Side-chain swaps in a minibinder against a HIT domain-containing protein

The surface this binder covers is made of loops and a short stretch of helix, much of it near the target's N-terminus. The target is a HIT domain-containing protein from candidate-phyla bacteria, and the 94-residue minibinder meets it with its β-strands.

Target sequence: MCIFCKIISGEIPSYKIWENDKFIAILDIFPNCKGQTLLIPKKHYESDLFNIHDKELYKDVILATDDVVQLLKAKLNVQRVGMIMEGMGVNHLHIKLYPMHGIEEDWKQNIGGEQVFFEEYPGYLTTEIGEQADFQDLANIQRQIKE

Starting binder sequence: SSNSRIRRRIKQMAIMIHEFEGEPKIPVVIAVRDENGRVQIKYAYAPSDDYDKLLEALKEEFDDEDAEDVLEIVKEAIEEHGLELGQSVGLNFN

All structures and binding changes here are computed predictions, not measurements. Each mutant is made from and compared with the baseline, the best design up to that point.

1. Q: How does Q12K compare with the baseline? A: It probably matches it, so the baseline stays. Binder Q12, on strand 1, rests against target F30 and E131 and hydrogen-bonds to the backbone of G130. The lysine cannot be placed reliably, but the tie suggests that another long, polar side chain serves about as well.

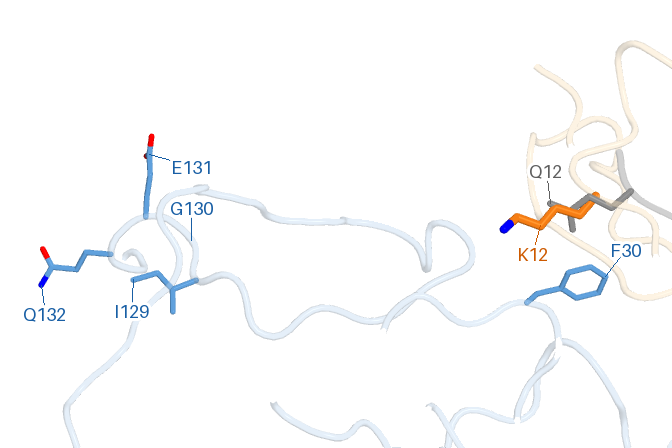
Q12K beside target F30, G130 and E131, with the old side chain gray, the new one orange and target residues blue. In every panel, a dashed line is a polar contact in that particular model; the text counts only contacts that most of the models share.

2. Q: How would binding shift if the binder took on Y45K? A: It would likely weaken. Binder Y45, on strand 3, lies against target E11 and hydrogen-bonds to it. Lysine could in principle pair with that glutamate, but its position is uncertain, and an opposite charge apparently does not make up for the lost ring.

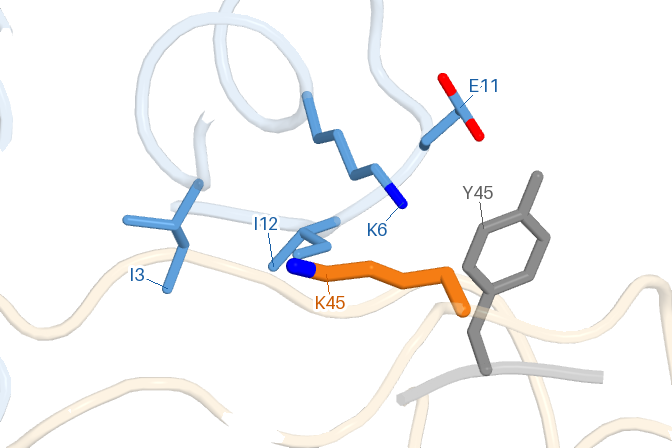
Y45K laid onto the earlier design's pose, near target K6, E11 and I12.

3. Q: Would Q12V be a stronger or a weaker candidate? A: Weaker, the prediction says. Valine has no side-chain group to replace the glutamine's hydrogen bond to target G130, and it has less reach toward F30 and E131. Its placement is unresolved, so the cause is open, though its branched shape may fit poorly here.

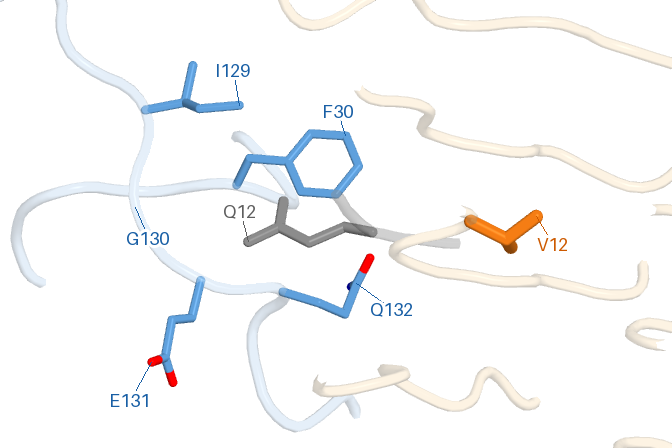
Q12V laid onto the earlier design's pose, near target F30, G130 and E131.

4. Q: Does H18D make the binder bind better? A: No, it is predicted to bind worse. Binder H18, on strand 1, hydrogen-bonds to the backbone of target G10 and sits against P13. No dependable structure emerges for the aspartate, which lacks both a ring and a side-chain hydrogen-bond donor and so plausibly serves neither role.

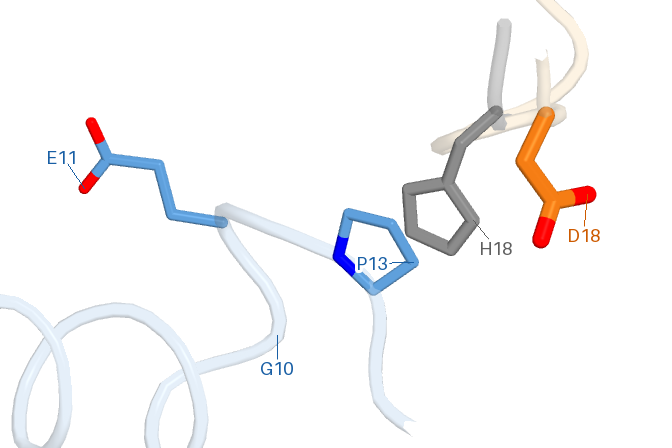
H18D with target G10, E11 and P13.

5. Q: Does K11N/F20M build on or undermine what the baseline does well? A: It probably undermines it. On strand 1, binder K11 contacts target I129, while binder F20 covers target G10 and E11. Neither replacement has a clear position, and because the swaps come together, the loss cannot be assigned to either.

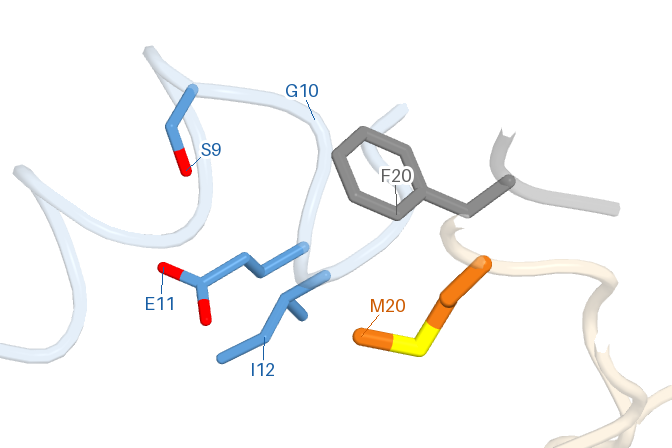
F20M with target S9, G10, E11 and I12.

6. Q: How does M13F/G90S fare against the baseline? A: It probably underperforms, leaving the starting design in place. Binder M13, on strand 1, only grazes target Q132, and binder G90, on strand 4, only brushes target Q132 and F135. These faint contacts do not explain the loss, and where the larger replacements sit is uncertain.

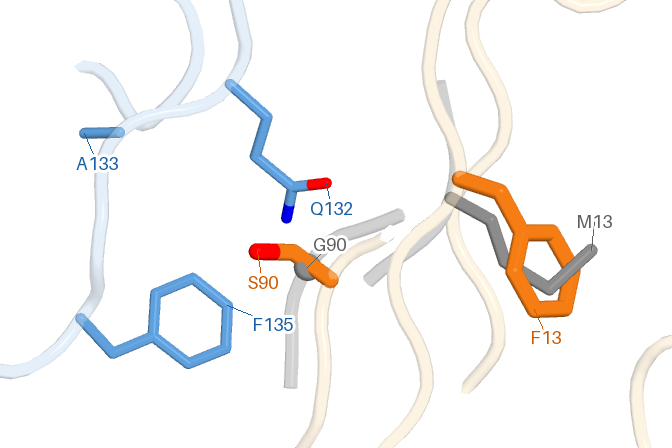
M13F/G90S with target Q132, A133 and F135.

7. Q: How would binding shift with Y45V? A: It would probably strengthen, and this mutant becomes the baseline. Valine gives up the tyrosine's hydrogen bond to target E11 but still touches that residue and now meets I12 as well. Binder K25 also gains a salt bridge with target E11. A compact hydrophobic side chain seems to suit the isoleucine, and it may leave room for the charged pair to form.

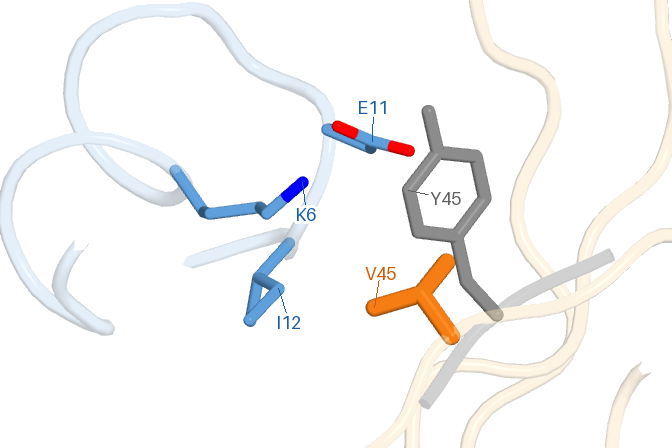
Y45V with target K6, E11 and I12.

8. Q: Would M16W be a stronger or a weaker candidate? A: Far stronger, by prediction, and it joins Y45V in the baseline. Binder M16, on strand 1, contacts target P13. Tryptophan keeps that contact and extends to target I12 and I29. Its broad, rigid ring probably buries nonpolar surface that the slender methionine leaves uncovered.

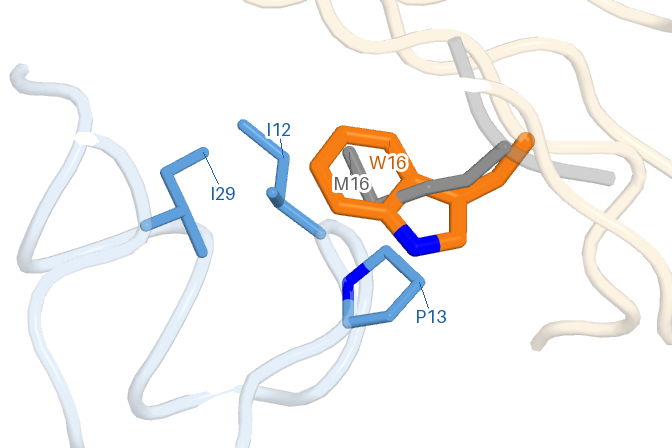
M16W with target I12, P13 and I29.

9. Q: Does Q12G make the binder bind better? A: No, predicted binding stays about the same, and Q12 is kept. In this baseline the glutamine rests only on target F30. Glycine hardly reaches that ring, and binder W16 loses its contact with target I29. Neither contact appears essential in this setting, which also suggests that valine's earlier cost involves more than lost reach.

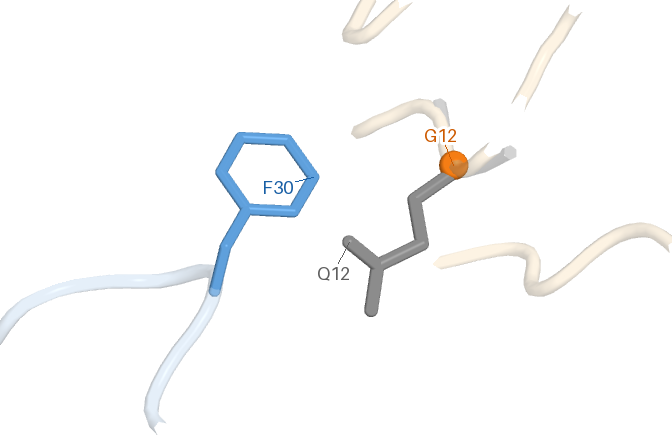
Q12G with target F30.

10. Q: Does Y43D build on or undermine the baseline's strengths? A: It is predicted to undermine them severely. Binder Y43, on strand 3, hydrogen-bonds to the backbone of target M1 and nestles among C2, I3, K6 and I12. The aspartate has no trustworthy placement. A likely explanation is that a short, charged side chain cannot fill this largely nonpolar site and is costly to shield from water.

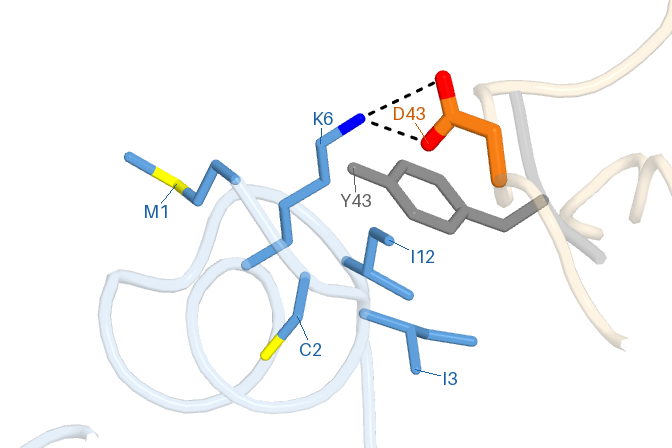
Y43D with target M1, C2, I3, K6 and I12.

11. Q: How does Q12G/Y43D compare with the baseline? A: It probably falls far short. The swaps remove the glutamine beside target F30 and the tyrosine at the target's N-terminus, and neither new residue can be located with confidence. Against this same baseline, Q12G alone is about neutral and Y43D alone is very damaging, so Y43D most likely accounts for the loss.

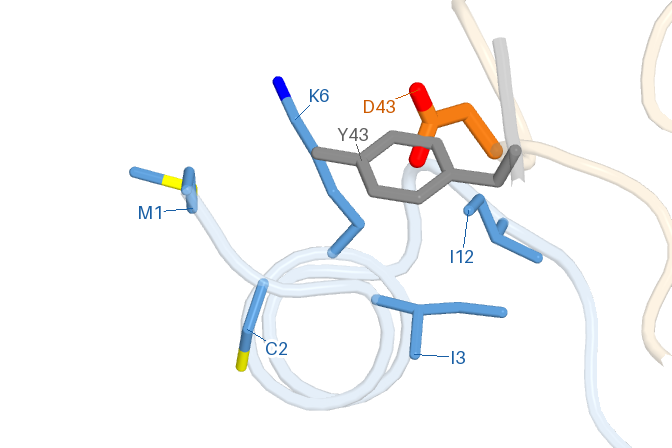
Y43D from the double mutant, laid onto the earlier design's pose near target M1, C2, I3, K6 and I12.

12. Q: How would binding shift if the binder took on R38Q/Y43H? A: It would probably strengthen, and both swaps enter the baseline. Binder R38, on strand 3, hydrogen-bonds to the backbone of target Y121 and contacts P122 and G123, whereas glutamine only skims G123. Binder H43 keeps the tyrosine's contacts with target C2, I3, K6 and I12, and trades the hydrogen bond to M1 for one to K6. A smaller polar ring thus appears to fit the site, but neither swap is tested alone, so the gain belongs to the pair.

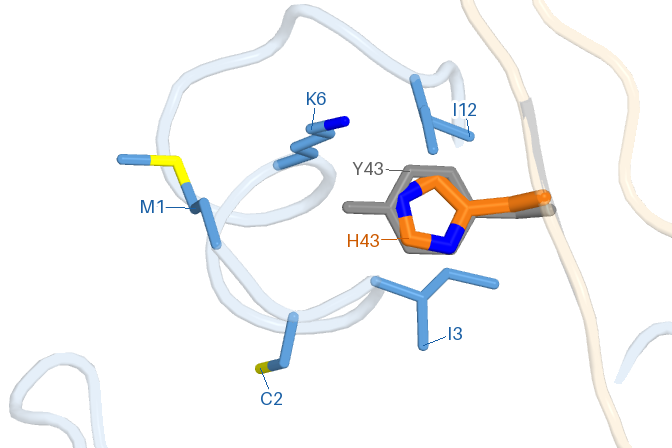
Y43H with target M1, C2, I3, K6 and I12.

13. Q: Would Q12L/W16Y be a stronger or a weaker candidate? A: It is expected to be far weaker. In the baseline, binder Q12 touches target F30, and binder W16 spans target I12, P13 and I29. The new arrangement is uncertain. Tyrosine may cover that patch less well than tryptophan, but leucine could also contribute, since valine at position 12 is unfavorable too.

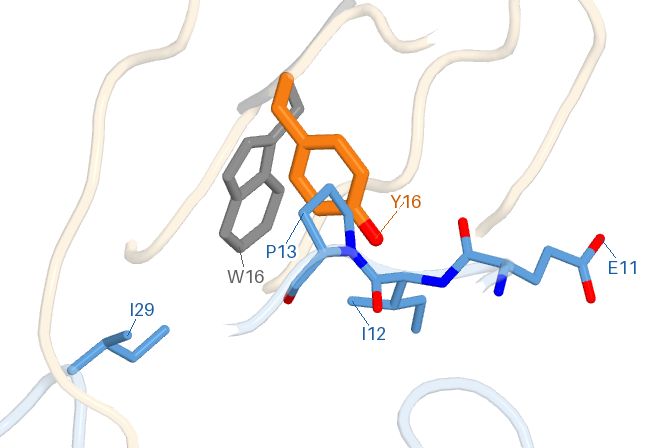
W16Y laid onto the earlier design's pose, near target I12, P13 and I29.

14. Q: Does H18N make the binder bind better? A: No, modelled binding is worse. Asparagine stays against target P13 but loses the histidine's hydrogen bond to the G10 backbone. Together with H18D, this suggests that polarity alone is not enough, and that histidine has the reach and geometry to make the bond.

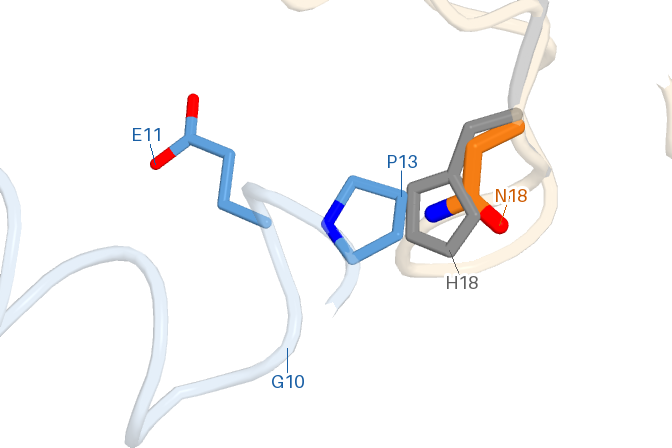
H18N with target G10, E11 and P13.

15. Q: Does V45R build on or undermine what the baseline does well? A: It is predicted to undermine it badly. Binder V45 fits against target E11 and I12, while the arginine's position is unresolved. As with lysine, a positive charge here brings no net benefit. The long side chain may crowd the site or be repelled by target K6 and binder K25.

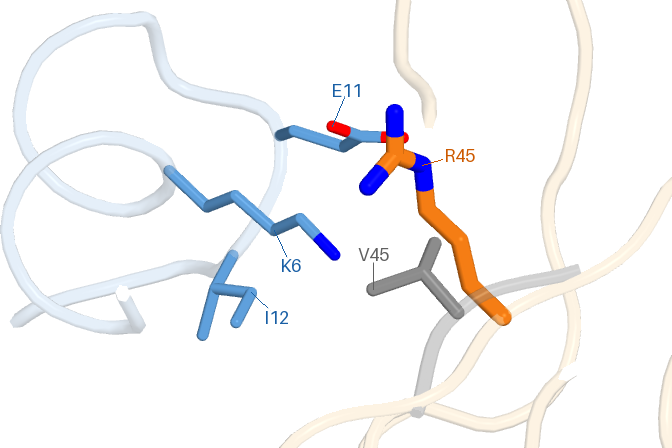
V45R laid onto the earlier design's pose, near target K6, E11 and I12.

16. Q: How does F20I fare against the baseline? A: It probably underperforms by a wide margin. Binder F20 lies over target G10 and E11, but isoleucine reaches only E11. That glutamate also loses its salt bridge with binder K25 and its contact with binder V45, and a new contact between binder V29 and target I12 does not compensate. The flat ring may both cover the glycine and steady the neighboring interactions.

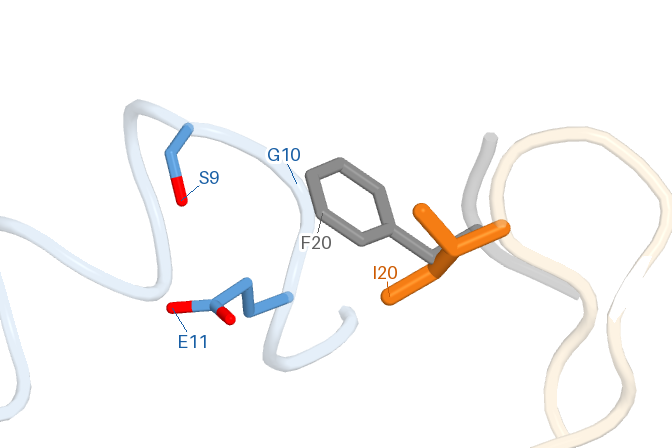
F20I with target S9, G10 and E11.

17. Q: How would binding shift with V45D? A: It would likely weaken sharply. Valine contacts target E11 and I12, whereas aspartate makes no lasting contact with the target. Binder W16 also loses target I12, and binder K25 loses its salt bridge to target E11. Repulsion between the aspartate and that glutamate plausibly unsettles the surrounding interface.

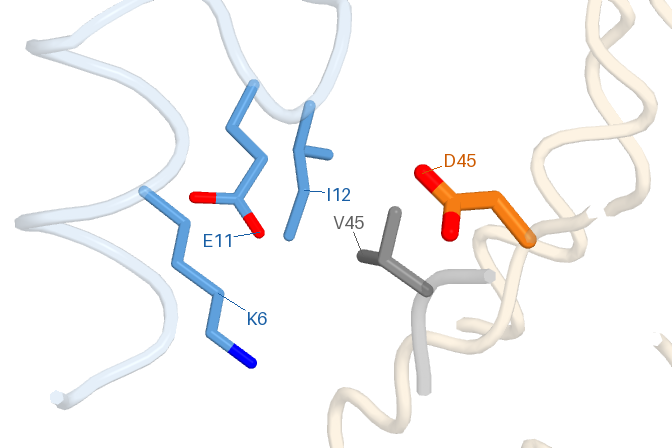
V45D with target K6, E11 and I12.

The best design overall is mutant 12, which carries M16W/R38Q/Y43H/Y45V relative to the start. It is predicted to bind far better than the starting design, and its interface is modelled with confidence.

Final binder sequence: SSNSRIRRRIKQMAIWIHEFEGEPKIPVVIAVRDENGQVQIKHAVAPSDDYDKLLEALKEEFDDEDAEDVLEIVKEAIEEHGLELGQSVGLNFN

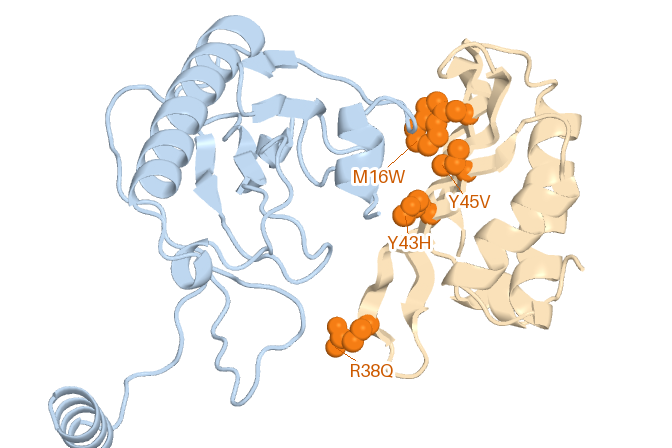
The whole final complex, with the target pale blue, the binder pale orange and the side chains that differ from the start as orange spheres.

The predictions favor a binder that covers the target's G10–P13 loop and the nonpolar surface beside it. On strand 1, that means tryptophan at 16 to span target I12, P13 and I29, histidine at 18 to hydrogen-bond to the target's G10 backbone, and phenylalanine at 20 to lie over target G10 and E11. On strand 3, they favor a ring that can hydrogen-bond at 43, with histidine alongside Q38 faring best. Position 45 does best with compact, hydrophobic valine, which accompanies the salt bridge from binder K25 to target E11. Binder P27, V29, A31 and I41 add nonpolar contacts, though no swap tests them.

Binder position 12 is more forgiving, accepting lysine or glycine but not valine. The predictions argue against a charge of either sign at 45, aspartate at 43, short polar replacements at 18, and trading the ring at 20 for isoleucine.